# Molecular Recognition of a DUF5615 Protein by an Antibody Fv

The target is a DUF5615 domain-containing protein from unclassified Bacteroidota; the sequence shown may be one domain of it.

Target sequence: MKFLIDVCLGVLIEKKLSESFNYDFKNIRDIDSQMEDTNILKIAYNEKRIIITSDKDFGELIFKNKMKHHGILLLKFDDLPFNNRVDAIINILKNYNKYLDNNFCVYHNNKLRIKKL

Starting antibody, heavy chain (H:) and light chain (L:), each numbered sequentially: VH: DVQLQESGPSLVKPSQTLSLTCSVTGDSVSSRDWSWIRKFPGNRLEYMGYVSYNGDTYYNPSLKSRISITRDTSKNQYYLDLNSVTTEDTATYYCANLERNYWGQGTLVTVSA VL: DIVLTQSPATLSVTPGNSVSLSCRASQSVFINLHWYQQKSHESPRLLIKYPKKRASGIPSRFSGSGSGTDFTLSINSVETEDFGMYFCQQSYNDVVTFGGGTKLEIK

Every structure and every outcome described here was computed, not measured: "better" and "worse" refer to predicted interfaces, and real affinities are unknown.

## CDR-H3 and CDR-L1 beside D24 and N46

The first variant carried two mutations, H:R100N and L:N32L. In the starting design, H:R100 in CDR-H3 formed a salt bridge with target D24, while L:N32 in CDR-L1 made only slight contact with target N46 and E47. The pair was a far better predicted binder than the start, and it became the incumbent. H:N100 kept hold of D24 through a hydrogen bond in place of the salt bridge, and L:L32 now lay against N46. Nearby, H:D27 gained a hydrogen bond to target N22, and H:R32 settled against D24. The leucine probably helped by offering more nonpolar surface than asparagine, but the two mutations arrived together and their shares cannot be separated here.

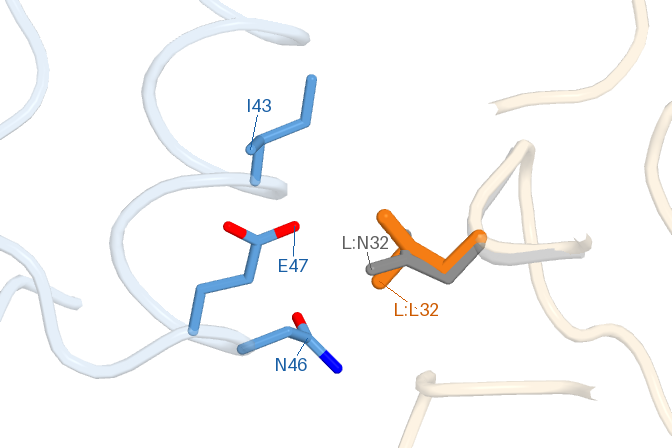
L:N32L, with the old side chain in gray, the new one in orange and target residues I43, N46 and E47 in blue. Each close-up shows one of several predicted models, with close polar atoms joined by dashes; the discussion ignores those that don't recur across predictions.

The next variant changed the new leucine to its isomer, L:L32I. The leucine's contact was with target N46. The predicted effect was neutral, so the incumbent stayed as it was. Isoleucine rested against N46 just as leucine had. The two side chains are equally nonpolar and equal in size, differing only in where they branch, which probably explains why the exchange mattered so little.

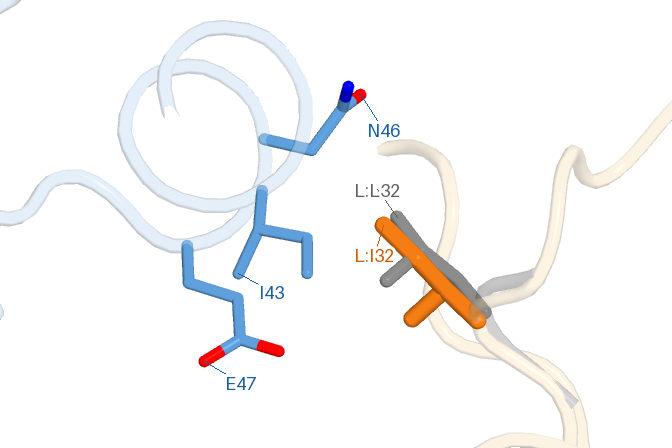
L:L32I beside target residues I43, N46 and E47.

## The heavy-chain loops near N22 and K48

H:S28K placed a long, positively charged side chain in CDR-H1, where H:S28 had only grazed target N22. The mutation was predicted to be tolerated, with no real change in rank, and the incumbent was kept. Lysine touched N22 as lightly as serine had, although H:D33 now also lay against target K2. A residue that makes so little contact probably has little influence, whatever its charge.

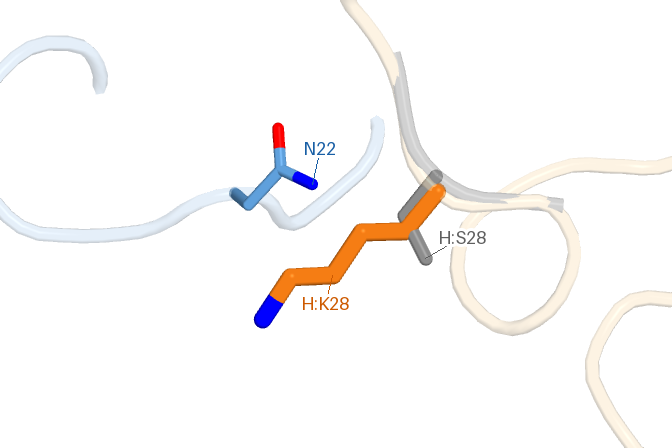
H:S28K near target residue N22.

H:Y50I altered CDR-H2, where H:Y50 stood at the margin of the interface in weak contact with target K48. This variant was computed to be unfavorable, and the incumbent was retained. Isoleucine made no lasting contact with the target at all. It has neither the hydroxyl group nor the aromatic ring of tyrosine, so it was probably a poorer partner for a charged lysine.

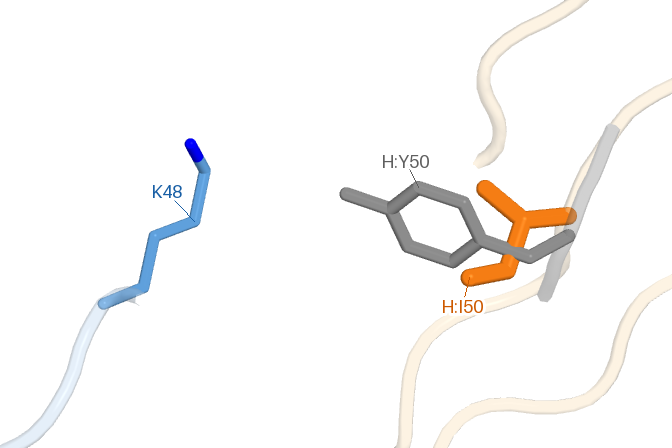
H:Y50I near target residue K48.

## CDR-L2 and the nonpolar patch

The following variant combined H:R32K with L:Y50F. In the incumbent, H:R32 reached the backbone of target N22 and Y23, hydrogen-bonded to the N22 side chain as well, and lay against D24. L:Y50, in CDR-L2, hydrogen-bonded to target K26 and E47 and covered I31. Together the mutations were predicted to be severely damaging, and neither was carried forward. The model offered no arrangement reliable enough to read new contacts from. Phenylalanine lacks the hydroxyl group that lets tyrosine hydrogen-bond, and lysine has fewer hydrogen-bonding groups than arginine, so either loss could have contributed; this variant does not say which weighed more.

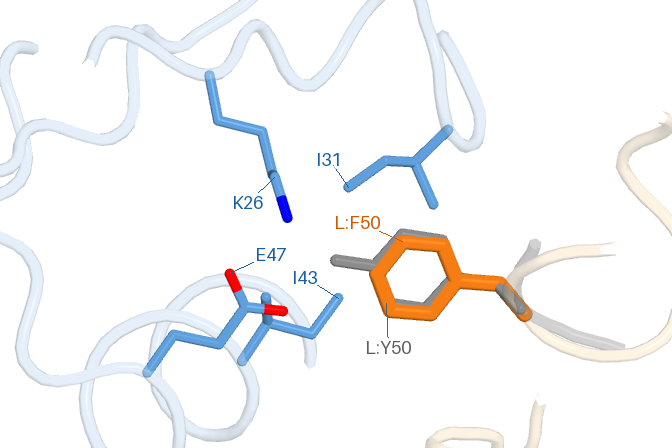
L:Y50F beside target residues K26, I31, I43 and E47.

L:P51A changed the neighbor of that tyrosine. L:P51 had no lasting contact with the target. Even so, the variant was a better predicted binder, and it replaced the incumbent, so alanine at L:51 is present in everything that follows. Alanine did not touch the target either. Around it, L:Y50 came to rest against E47 as well, while L:K53 lost its contact with D30. Alanine lacks proline's rigid ring, which may have let the loop settle differently, but the contacts alone do not explain the gain.

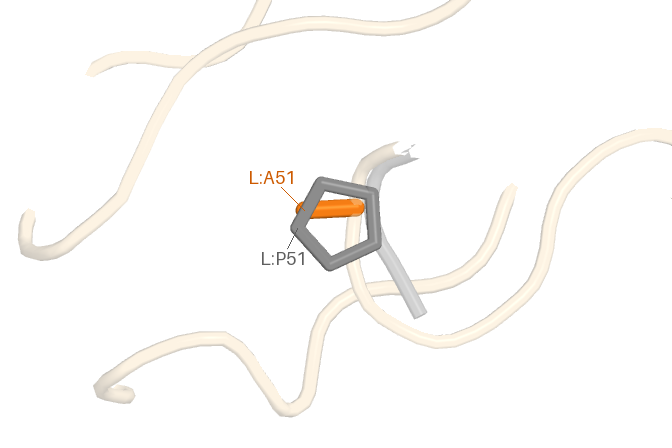
L:P51A in CDR-L2, where no target residue is close enough to be drawn.

L:I31A trimmed a side chain in CDR-L1. L:I31 made modest contact with target M35 and I43, both nonpolar. The variant was predicted to bind far worse, and the incumbent stood. Alanine reached neither residue. L:Y50 shifted onto I43 and L:K53 regained D30, yet these new contacts did not compensate. The likely reason is size: alanine is too small to cover the nonpolar surface that isoleucine had partly shielded.

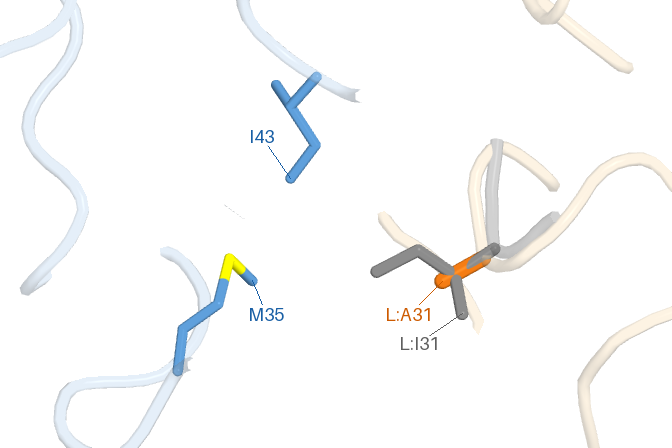
L:I31A near target residues M35 and I43.

## CDR-H1 and CDR-H2 around the target's N-terminus

H:Y53L and L:Y92P came together, each removing an aromatic ring. H:Y53 in CDR-H2 lay over target M1 and K2, and L:Y92 in CDR-L3 lay against N46. The pair was a poorer predicted binder than the incumbent, which remained in place. Both replacements still touched the same target residues as the tyrosines, but H:S31 lost its hydrogen bond to the backbone of N22. Smaller, non-aromatic side chains may simply have made weaker contacts, though which of the two was responsible is unresolved.

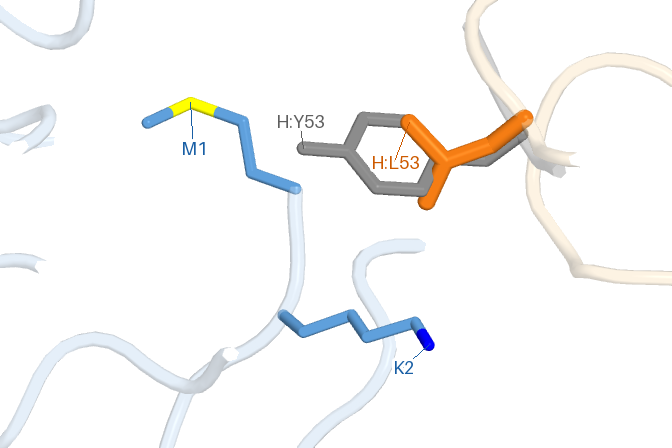
H:Y53L over target residues M1 and K2.

H:S28V returned to the position in CDR-H1 that skims target N22, this time with a nonpolar side chain. The predicted effect was again close to nil, and the incumbent did not change. Valine made the same slight contact as serine, while nearby H:R32 lost its hydrogen bond to the N22 side chain. As with lysine, the outcome suggests that this position lies too far toward the edge for modest changes of chemistry to count.

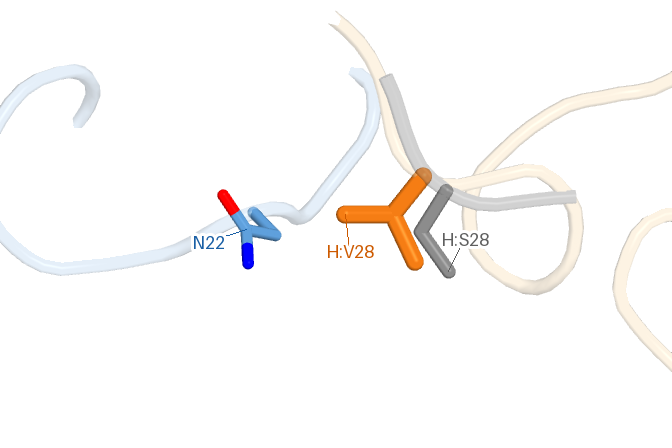
H:S28V near target residue N22.

## CDR-L1 and CDR-L2 against K26, E47 and N46

Two tryptophans entered the next variant, H:S28W and L:Y50W. The serine only brushed N22, whereas L:Y50 hydrogen-bonded to K26 and E47 and lay against I31 and E47. The combination was predicted to bind far worse, and it was not kept. The whole modelled pose moved. H:W28 now pressed on N22, but H:S31 and H:R32 lost hydrogen bonds there; L:W50 still covered K26 and I31 but no longer hydrogen-bonded to the target. Tryptophan is much bulkier than serine and somewhat bulkier than tyrosine, so crowding is a plausible cause, at one site or both.

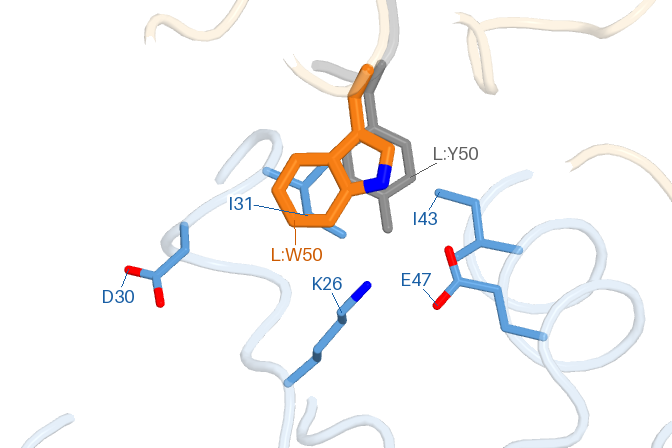
L:Y50W beside target residues K26, D30, I31, I43 and E47.

L:Y50H and L:S91H put two histidines into the light chain. L:Y50 had the contacts just described, and L:S91 in CDR-L3 only skimmed N46. This variant, too, was computed to be highly unfavorable, leaving the incumbent unchanged. L:H50 kept a hydrogen bond to E47 and covered K26 and I31, but the hydrogen bond to K26 was gone, as was a salt bridge between L:K49 and target D30. L:H91 touched N46 no more than serine had. Histidine's smaller side chain was probably a poor substitute for tyrosine at L:50, although a contribution from L:S91H cannot be excluded.

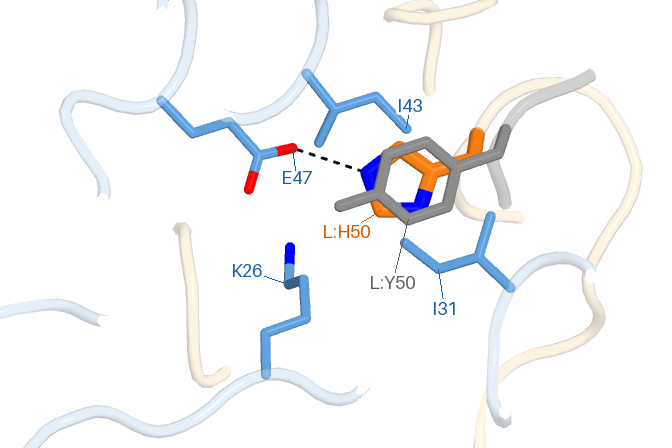
L:Y50H beside target residues K26, I31, I43 and E47.

L:L32N put asparagine, the starting residue, back into CDR-L1, where leucine had been lying against N46. On its own, this was predicted to be severely damaging, and leucine stayed in the incumbent. Asparagine made only faint contact with I43, N46 and E47, and L:Y50 no longer lay against E47. Because nothing else changed, this variant isolates the position: in this background, much of the predicted strength depends on L:L32. A nonpolar side chain probably suits the spot better than a polar one, in keeping with the neutral exchange for isoleucine.

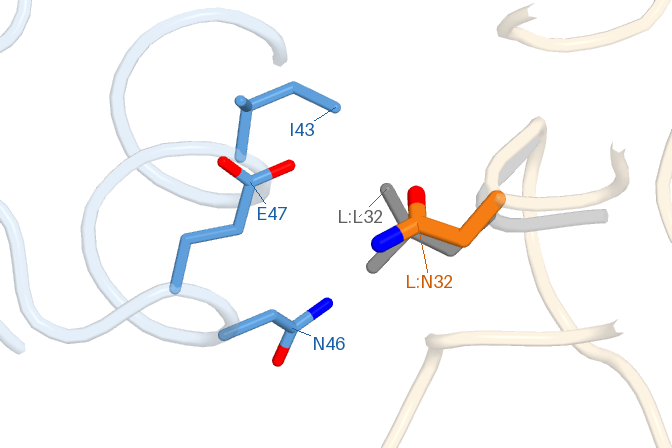
L:L32N beside target residues I43, N46 and E47.

## CDR-L3 and its heavy-chain partners

H:S31A was paired with L:Y92E. H:S31 hydrogen-bonded to both the backbone and the side chain of N22 and lay against that residue; L:Y92 rested on N46. The pair was predicted to be tolerated, ranking about level with the incumbent, which was kept. This is surprising, since alanine only grazed N22 and D24, and L:E92 had no lasting contact with the target. The contacts do not explain why so much could be lost at so little predicted cost.

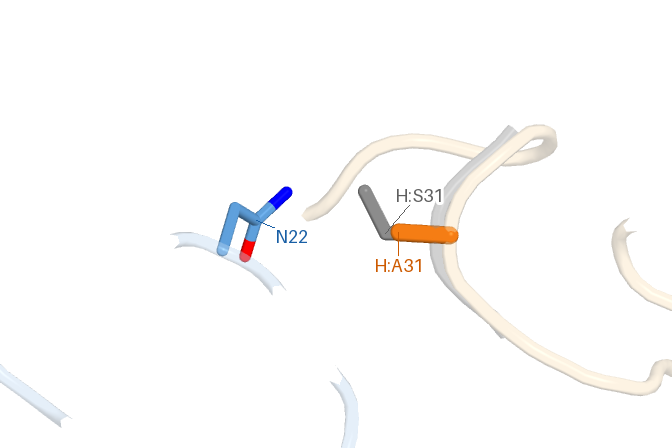
H:S31A near target residue N22.

H:D33E was combined with L:Y92S. H:D33 in CDR-H1 formed a salt bridge with K2, and L:Y92 again lay against N46. The predicted effect was negative, and the incumbent held. Glutamate preserved the salt bridge, and L:S92 hydrogen-bonded to N46, but H:S31 lost its hydrogen bond to the N22 backbone. Glutamate is longer than aspartate, so the same charge may have fitted less well, but serine's loss of aromatic surface is an equally possible cause.

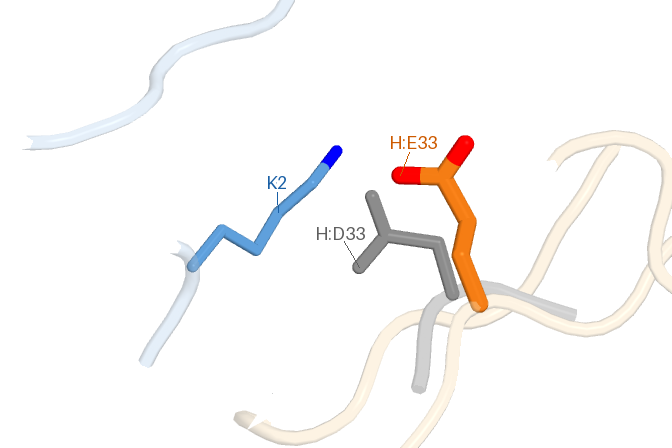
H:D33E near target residue K2.

H:R32N came with L:Y92E. The arginine held the backbone of N22 and Y23, the side chain of N22, and D24; the tyrosine lay against N46. The variant was a far poorer predicted binder and was set aside. H:N32 merely grazed K2, H:S31 lost its hydrogen bonds to N22, and H:D33 exchanged its salt bridge with K2 for one with K48. L:E92 did gain a salt bridge with K42, without rescuing the design. Since L:Y92E had been tolerated alongside H:S31A, the loss of arginine's length and charge is the likelier cause, though not a proven one.

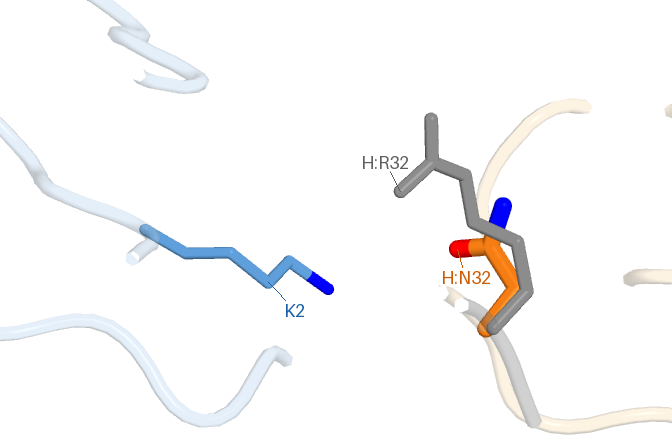
H:R32N near target residue K2, with the earlier binder laid onto the new pose.

H:Y53H was joined by L:Y92R. H:Y53 covered M1 and K2, and L:Y92 covered N46. Together they were predicted to bind far worse, and the incumbent was unchanged. H:H53 kept K2 but lost M1, and L:R92 scarcely met N46. H:R32 gave up its hydrogen bonds to N22 and formed a salt bridge with D24 instead. An added positive charge near target lysines K42 and K48 may have been unwelcome, but the two mutations cannot be separated.

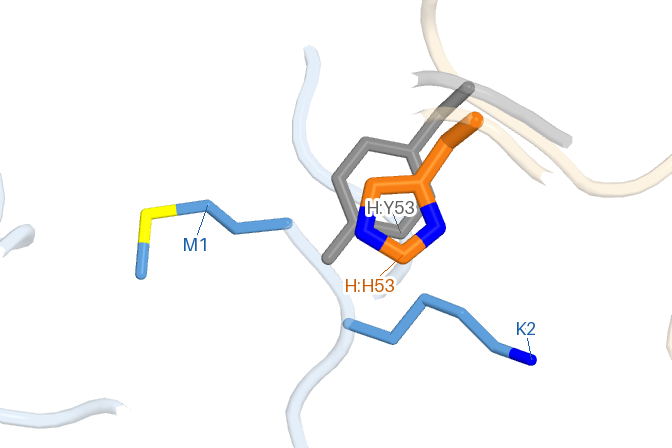
H:Y53H near target residues M1 and K2.

## The complete design

The incumbent at the close of the series was the best design overall. It differs from the start by H:R100N, L:N32L and L:P51A, and is predicted to bind far better.

Best design, heavy and light chains: VH: DVQLQESGPSLVKPSQTLSLTCSVTGDSVSSRDWSWIRKFPGNRLEYMGYVSYNGDTYYNPSLKSRISITRDTSKNQYYLDLNSVTTEDTATYYCANLENNYWGQGTLVTVSA VL: DIVLTQSPATLSVTPGNSVSLSCRASQSVFILLHWYQQKSHESPRLLIKYAKKRASGIPSRFSGSGSGTDFTLSINSVETEDFGMYFCQQSYNDVVTFGGGTKLEIK

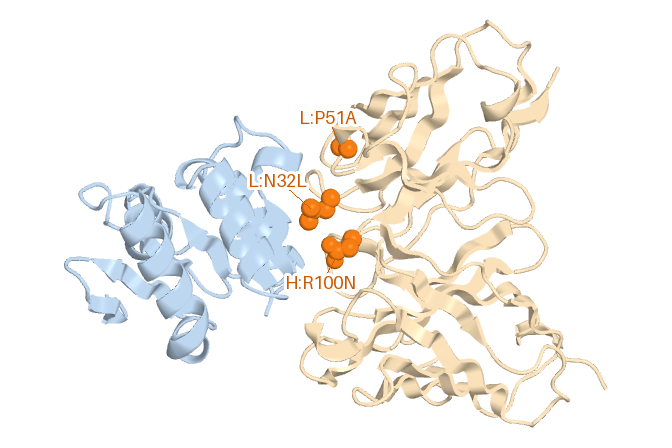
The whole complex, with the target in pale blue, the binder in pale orange and the side chains that differ from the start as orange spheres.

## What this target wants from a binder

The predictions favor a nonpolar side chain at L:32, against N46. Leucine and isoleucine were equivalent there, and asparagine was much worse. They also favor keeping isoleucine at L:31, where alanine left M35 and I43 exposed.

At L:50, tyrosine appears to be the side chain of choice, since it can cover I31 while hydrogen-bonding to K26 and E47. Phenylalanine, tryptophan and histidine all appeared in much poorer variants, but always with a second mutation, so the case is strong rather than closed. Beside it, alanine is preferred to proline at L:51, for reasons the contacts do not show.

On the heavy chain, arginine at H:32 is the probable anchor for N22, Y23 and D24; both variants that replaced it fared very badly, again in company. Tyrosine at H:50 was favored over isoleucine near K48. Tyrosine at H:53, over M1 and K2, and aspartate at H:33, paired with K2, are best kept, though neither was tested alone. Asparagine at H:100 belongs to the best design, but its own contribution was never isolated.

Some positions look more forgiving. H:28 accepted lysine and valine, while tryptophan appeared only in a poor pair. H:S31A and L:Y92E were tolerated together, despite the contacts they lost. Proline, serine and arginine at L:92 all occurred in poorer pairs, so tyrosine remains the cautious choice.

Finally, the target presents several positive charges, at K2, K26, K48 and R49. In the model, H:D33, H:E99 and L:D94 answer them with salt bridges. H:E99 and L:D94 were never varied, so their value is inferred from contacts alone. What the predictions advise against is polarity at L:32, lost bulk at L:31, and changes to the tyrosine at L:50 or the arginine at H:32.